Refining a minibinder against a fungal rhodanese domain

A methionine sits in the middle of a hydrophobic stretch of helix on the target, a rhodanese domain-containing protein from Sordariales. Its flexible side chain makes a natural partner for aromatic rings, and the 68-residue minibinder that began this run gathered phenylalanines around it. Every structure here was predicted and every verdict on binding was inferred from those predictions, with nothing measured.

Target sequence: MGVHVHEHCLKMARREDGTPWWSAFPEPSSSPVKITWSEVARLLQDRDQSQPREFLLVDTRRTDCIGGTIQGSLNIPAHSFYLMRVMLYDLCKQAGIKRIVFYCGSSNGRGPRCAAWMQDYINSVSDGSGSDYESDSGCSAEMTTQVMVGGIRGWVKAYGGEMMEGYDEKTWEHPKPDEETY

Starting binder: EEKKKKGKKLFLKALKSPKNKEQLQIVFSEIEKEFEEFIESDIEKYFKNDKERKDKFFEIFEKLIIKK

Backbone model:
């Protein structure tokens, strides 16, 4: 019983050739800034809702993206994030987003990796070496990525279902394994 | 240009309303499905640079938004 569940989780976390899912993509080089869940809560609570939002929350969970998400989060699974980073940058730039906060289950693997990939792209656009299409000189210097330490598991422990969409208490009584280790 | 304009409009609407975020989420999920085979293979084999990746994303993004 337990061995069967473990083997299933390993298959879901790996590429067809048995290597980790992230090996399909380049290794990121940036070290994203860390932010606490209390700081994220302040962003949600103190926001002047009459003004455009200047931050975006990105939930990088895939199969464990259940039990709810932090309010306003856009779910972009880490397994597909690298391919979507360029379009996300373009949309965020035009929307005036200054801060993109990434998280996953525990923010030890998926969230940090996605934030680093995104920050690498942001940096490459700001120095003019990465993309020349929708690029404006200097604008990308205003955008940065952050990682919410402790992930959504930490959030639920600190706040329960507060400031969440689709919160399901039973999911958090018996949480699914964190895909970051697979 | 018009693809980016439509995508920007949907993205801005999603920031204002949970219902519009749901629509944006569906579009992103469908893009993921279109790219599934690329996700499981060597990405550099299919795309030489970020320009080609960006062009492919907007090609798919426009198709999905127009069908909406």
């Amino acid at each position: 019983m337990g061995v069967h569940v473990h083997e299933h989780c390993l298959k879901m976390a790996r590429r067809e050739d048995g290597t980790p899912w992230w090996s399909a993509f380049p290794e990121p080089s940036s070290s994203p800034v860390k932010i606490t869940w209390s700081e994220v809560a302040r962003l949600l609570q103190d926001r002047d809702q009459s003004q455009p939002r200047e931050f975006l929350l990105v939930d990088t969970r895939r199969t464990d993206c259940i039990g709810g998400t932090i309010q306003g989060s856009l779910n972009i699974p880490a397994h597909s994030f690298y391919l979507m980073r360029v379009m996300l940058y373009d949309l965020c730039k035009q929307a005036g987003i200054k801060r993109i906060v990434f998280y996953c289950g525990s923010s030890n693997g998926r969230g940090p990796r996605c934030a680093a990939w995104m920050q690498d792209y942001i940096n490459s656009v700001s120095d003019g070496s990465g993309s020349d299409y929708e690029s404006d000189s200097g604008c990308s210097a205003e955008m940065t990525t952050q990682v919410m330490v402790g992930g959504i598991r930490g959030w639920v422990k600190a706040y329960g279902g507060e400031m969440m969409e689709g919160y399901d208490e039973k999911t958090w009584e018996h949480p699914k394994p964190d895909e970051e280790t697979y | 240009e018009e693809k980016k304009k439509k995508g920007k409009k949907l993205f801005l609407k999603a920031l204002k309303s949970p219902k519009n975020k749901e629509q944006l989420q569906i579009v992103f999920s469908e893009i993921e499905k279109e790219f599934e085979e690329f996700i499981e293979s060597d990405i550099e084999k299919y795309f030489k640079n970020d320009k080609e990746r960006k062009d492919k994303f907007f090609e798919i993004f426009e198709k999905l938004i127009i069908k909406k």

That methionine, the target's M87, met I31 from the binder's second helix and F57, F58 and F61 from its fourth. The binder's F28 lay against target residues L74, I76, M84 and L91, while its first helix reached L91, Q94 and A95. Salt bridges joined binder K21 to target E165 and binder D50 to target R85. A script made each new design from the best so far, called the parent, and the two were then compared.

The first design, I66E, was predicted to be tolerated. Neither isoleucine nor glutamate held a contact with the target from this spot late in the fourth helix, which probably explains why a charge made so little difference. A tie did not replace the parent.

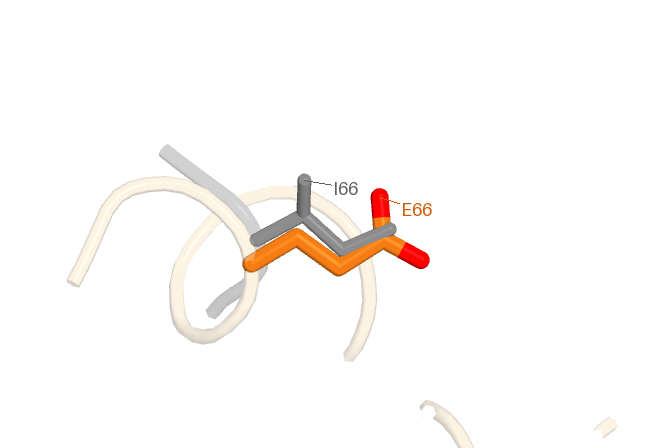
I66E, with the old binder laid onto the new pose and no target residue near enough to draw; close-ups show the old side chain in gray, the new in orange and target residues in blue. The close-ups each come from a single predicted structure, whose polar contacts are dashed; some don't hold up in repeat predictions, and the text doesn't count them.

R53E, in the binder's fourth helix, ranked worse. The arginine had been close to the target's R85, so replacing a like charge with an opposite one looked attractive on paper. Yet the model could no longer place the binder reliably, and simple charge pairing does not explain the result.

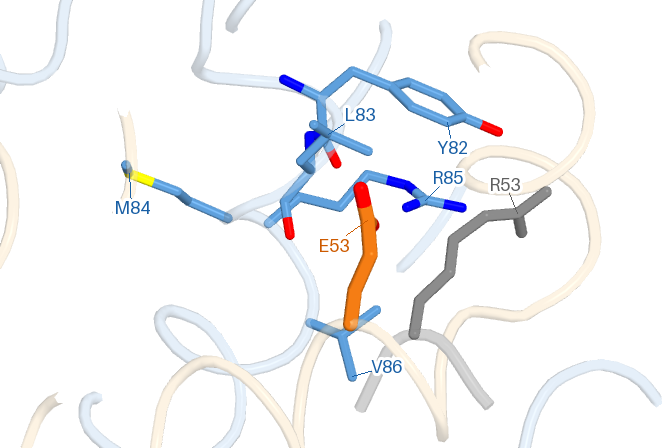
R53E laid onto the earlier design's pose, beside target residues Y82, L83, M84, R85 and V86.

L12V/Q25S/D42E underperformed in silico and gave no dependable pose. In the parent, L12 on the first helix rested against target A95, Q25 on the second hydrogen-bonded to the backbone of target N75, and the loop residue D42 had no regular partner. Valine and serine may have been too short to keep those contacts, but the three effects cannot be separated.

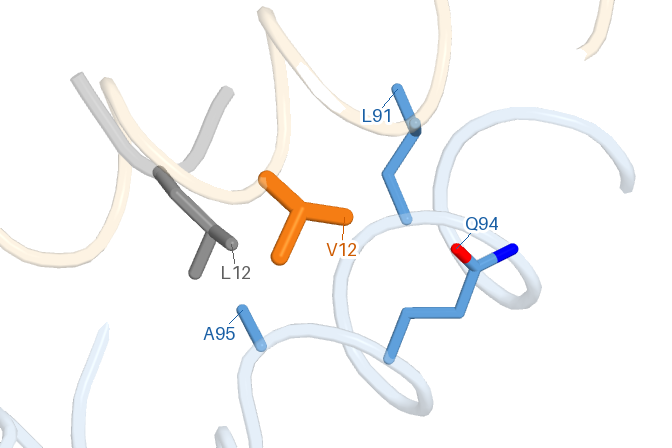
L12V with target residues L91, Q94 and A95.

F35L ranked about level with the parent. The phenylalanine on the second helix had leaned on the target's L83, which the smaller leucine only grazed, and binder I43 lost its own contact with L83. That packing seemed dispensable at this stage, and the parent stayed.

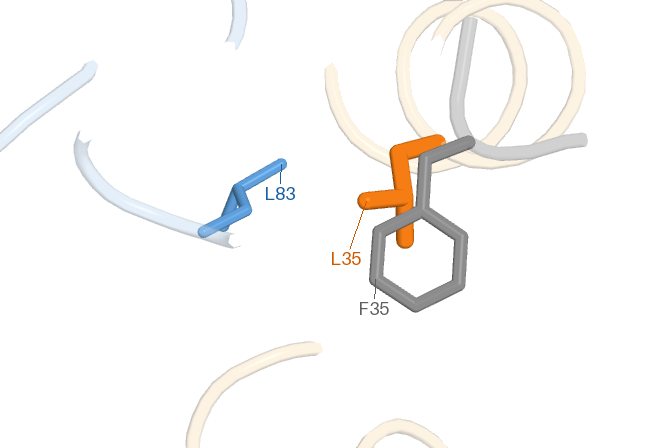
F35L with the target's L83.

F28V was tolerated, by the model, though not adopted. From the middle of the second helix, valine still reached target L74 and M84 but gave up I76 and L91. A smaller hydrophobic residue was apparently enough in the starting binder.

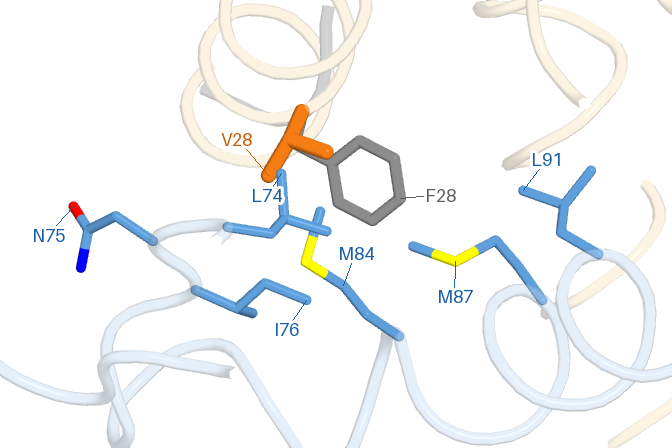
F28V among target residues L74, N75, I76, M84, M87 and L91.

S41Y left the ranking essentially unchanged. The serine at the end of the second helix had no lasting contact with the target, and the much larger tyrosine found none either. Binder D50 slipped away from target V86 and Y121 at no evident cost.

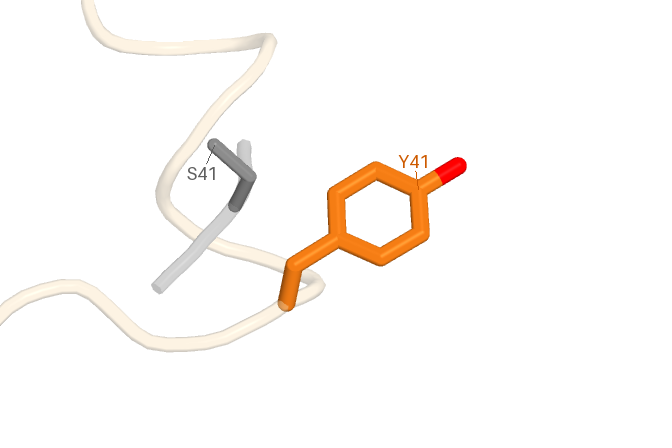
S41Y, with the old binder laid onto the new pose and no target residue within drawing range.

With G7H, the design ranked neither higher nor lower. This first-helix position stayed out of the interface, although the binder shifted: its F57, for example, traded target M84 for L91, and its F61 left M87. Gains and losses may have cancelled, and the starting binder remained the parent.

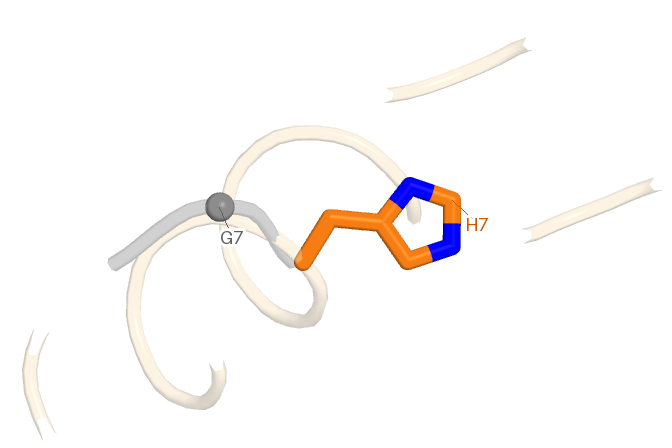
G7H, with the old binder laid onto the new pose and no target residue close enough to show.

D50F was predicted to be damaging. The aspartate in the fourth helix had paired with target R85 while touching V86 and Y121, and with phenylalanine there the model found no convincing placement. Losing the salt bridge, forcing in a bulky ring, or both could be responsible.

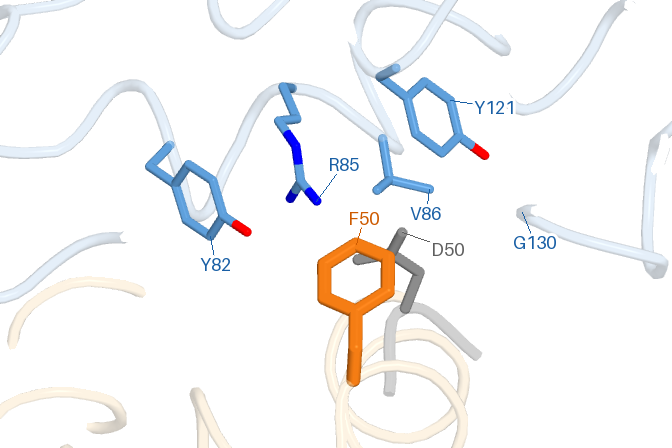
D50F laid onto the earlier design's pose, with target residues Y82, R85, V86, Y121 and G130.

K21N/K54A/F61V outperformed the parent in silico. At the start of the second helix, N21 gave up the lysine's salt bridge to target E165 but hydrogen-bonded to the target's R53 and the backbone of G72 and S73. In the fourth helix, A54 sat against target M87 where lysine had met V86, and V61 lost the phenylalanine's contact with M87. The pose shifted, and the backbone of binder K16 and S17 also bonded to target R53. Shorter side chains may have allowed a closer fit, though this design cannot assign credit to any one of them. All three were carried forward.

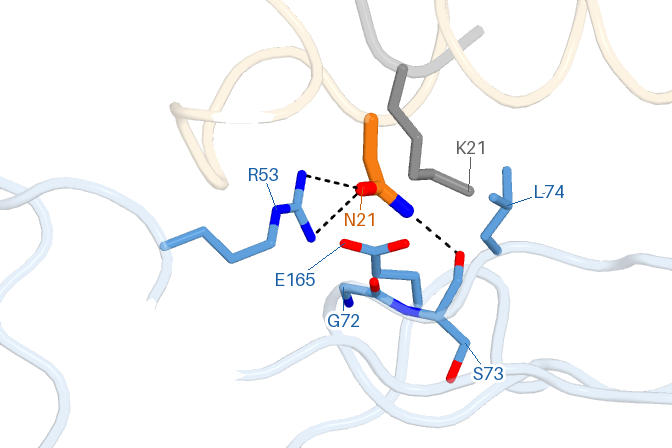
K21N with target residues R53, G72, S73, L74 and E165.

F11M ranked higher and joined the parent. Both side chains reached from the first helix to target L91, but the binder moved again and its S17 lost the bond to target R53. Flexible methionine may fit against that leucine more easily than a rigid ring, although the contacts alone do not show why it helped.

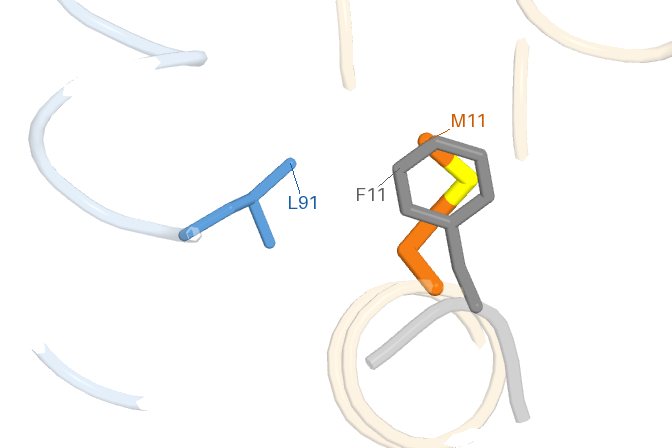
F11M with the target's L91.

E44Q made the design less likely to bind, by the model, and was dropped. Neither residue at this third-helix position held on to the target, and new contacts even appeared elsewhere, from binder K8 to target D136 and from binder D50 to target S131. The contacts leave this result unexplained.

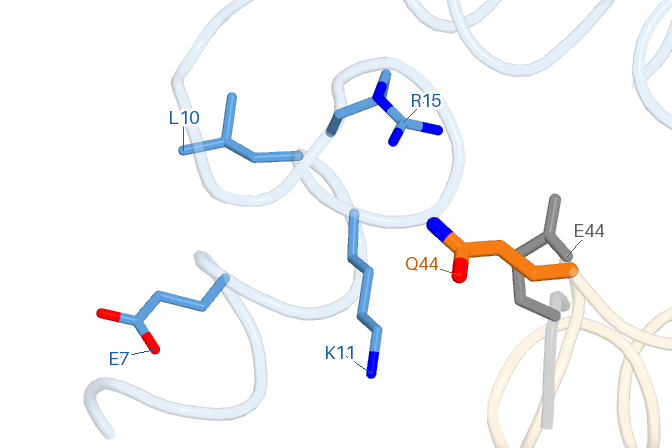
E44Q with target residues E7, L10, K11 and R15.

E32V was predicted to be advantageous and was kept. On the second helix, valine preserved the glutamate's packing against target P77, S80 and M84 while losing its hydrogen bond to S80. This largely nonpolar patch plausibly suits a small hydrophobic group better than a carboxylate, which must shed water to sit there. Elsewhere, binder K8 gained a salt bridge to target D136, and binder D50 made a backbone hydrogen bond with target D132 despite their like charges.

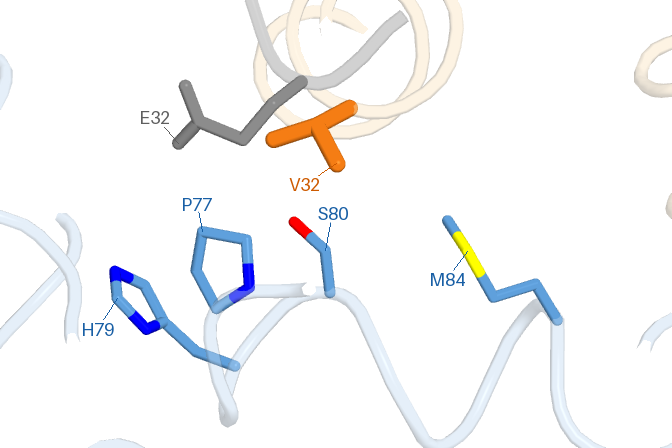
E32V with target residues P77, H79, S80 and M84.

A54K, which restored the original lysine, ranked far lower. Alanine had nestled against the target's M87 and Y133, whereas lysine merely brushed V86 and D90, and the recent contacts with target D136 and D132 disappeared. This design isolated position 54 and suggested that the interface now had room for a methyl group there but not for a long, charged chain.

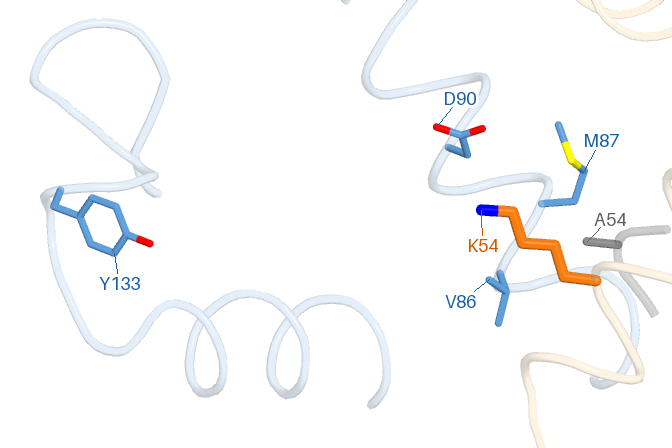
A54K with target residues V86, M87, D90 and Y133.

F28L underperformed by a wide margin in silico. The ring had covered target L74, I76 and M84, while leucine touched L74 and L91 in a shifted pose. Binder K8 lost its salt bridges to target D90 and D136, and binder L15 lost its backbone bond to target R53. Since valine had been tolerated here in the starting binder, the dependence on phenylalanine may have arisen as the pose changed, though valine was not retested.

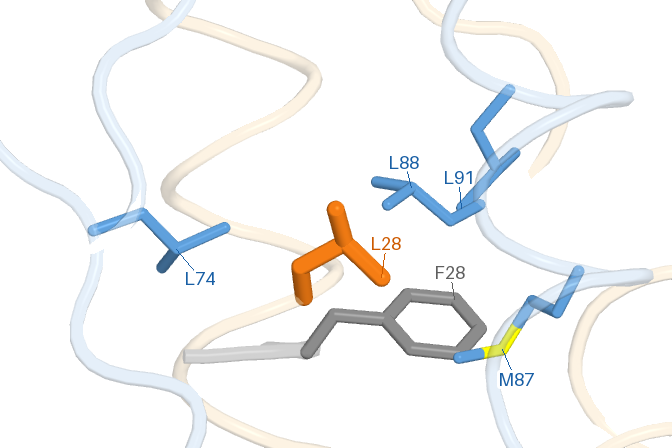
F28L, with the old binder laid onto the new pose, beside target residues L74, M87, L88 and L91.

Q23E/F28L/A54K ranked far worse, with no trustworthy pose. Q23 on the second helix had made no persistent contact, while binder F28 and A54 had both been packed into the interface. Each of the latter two substitutions had been very damaging in the model by itself, so little can be learned about Q23E.

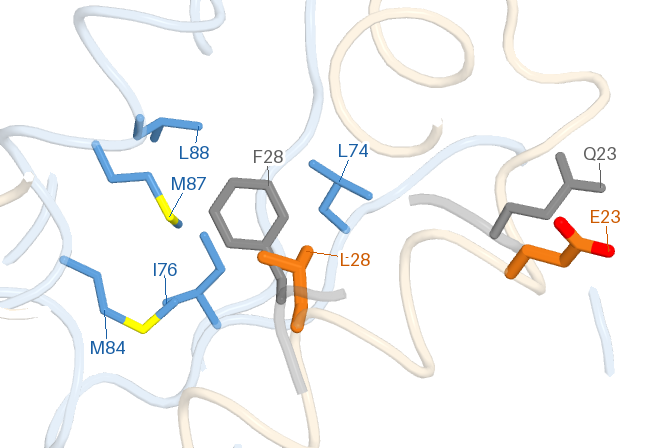
F28L and Q23E with target residues L74, I76, M84, M87 and L88.

F47K was predicted to be severely damaging. The phenylalanine on the third helix had no stable target contact in this parent, and lysine actually added a hydrogen bond to the backbone of target A24. However, binder D50 lost its links to target R85 and D132, and binder K8 lost D136. The ring may have supported the binder's own helices in a way that a charged side chain could not.

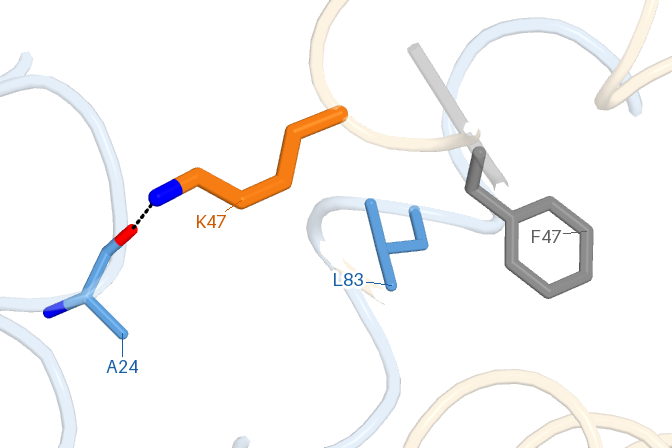
F47K, with the old binder laid onto the new pose, near target residues A24 and L83.

E52K ranked better and became the parent. Neither side chain at this fourth-helix position engaged the target, so the benefit was presumably indirect, perhaps electrostatic. The binder's loop residues P18 and K19 gained contacts with target R47 and Q49, and its K8 switched from target D136 to E134. Meanwhile binder L15 and V32 let go of target C92 and P77, respectively.

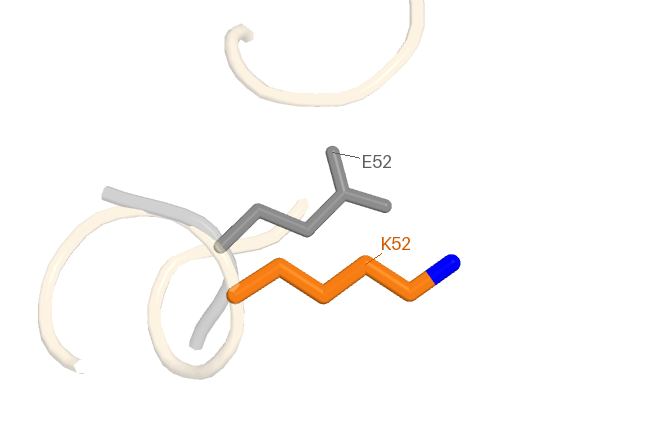
E52K, with no target residue near enough to draw.

A54K, tried on this new parent, was far less likely to bind, by the model. Lysine again exchanged packing against target M87 and Y133 for glancing contact with V86 and D90. The binder shifted and lost its new contacts with target E134, R47 and Q49, strengthening the inference that this spot needed a small residue.

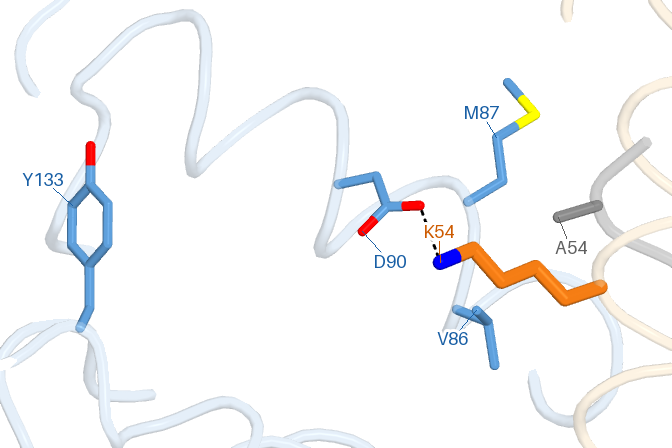
A54K beside the target's V86, M87, D90 and Y133.

The best design overall was therefore the one made by E52K, which carried F11M/K21N/E32V/E52K/K54A/F61V relative to the start. It ranked far better than the starting binder, and its interface was predicted with confidence.

Final binder: EEKKKKGKKLMLKALKSPKNNEQLQIVFSEIVKEFEEFIESDIEKYFKNDKKRADKFFEIVEKLIIKK

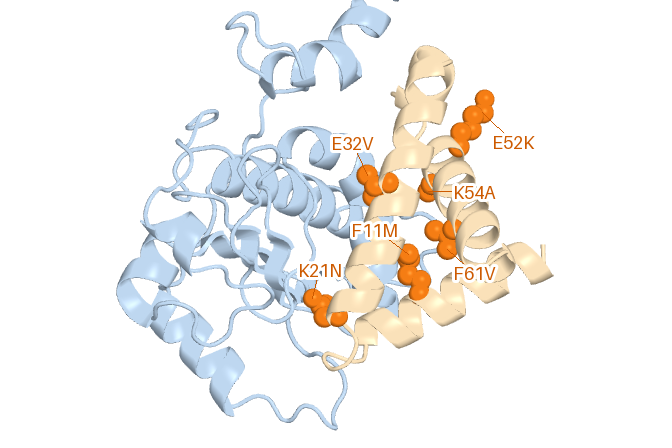
The whole final complex, with the target in pale blue, the binder in pale orange and side chains that differ from the start as orange spheres.

For this target, the predictions favor broad hydrophobic coverage of L74, I76, L83, M84, M87, L91 and A95. In the final binder, M11, L12 and L15 supplied it from the first helix, L24, F28, V32 and F35 from the second, and A54, F57 and F58 from the fourth. Single substitutions supported methionine over phenylalanine at 11, valine over glutamate at 32, alanine over lysine at 54 and, in the later pose, phenylalanine over leucine at 28. They also supported keeping binder F47, which ended up against target C9, F25 and L83.

Around that core, the favored design placed polar partners. Binder N21 and the backbone of L15 and K16 bonded to the target's R53, and binder Q25 bonded to the backbone of N75. Binder K8 paired with target D90 and E134, binder E36 and E40 with target R14, and binder D55 hydrogen-bonded to target Y133, though none of these was tested alone. Outside the contacts, the model preferred lysine to glutamate at binder position 52 and glutamate to glutamine at 44.

The predictions argue against lysine at binder positions 47 and 54, against replacing D50 with a bulky ring, and against turning the binder's R53 into glutamate merely because a target arginine lies nearby. Above all, they favor a small side chain at 54 against the target's M87 and Y133, together with an aromatic ring at 28 across its L74, I76 and M84.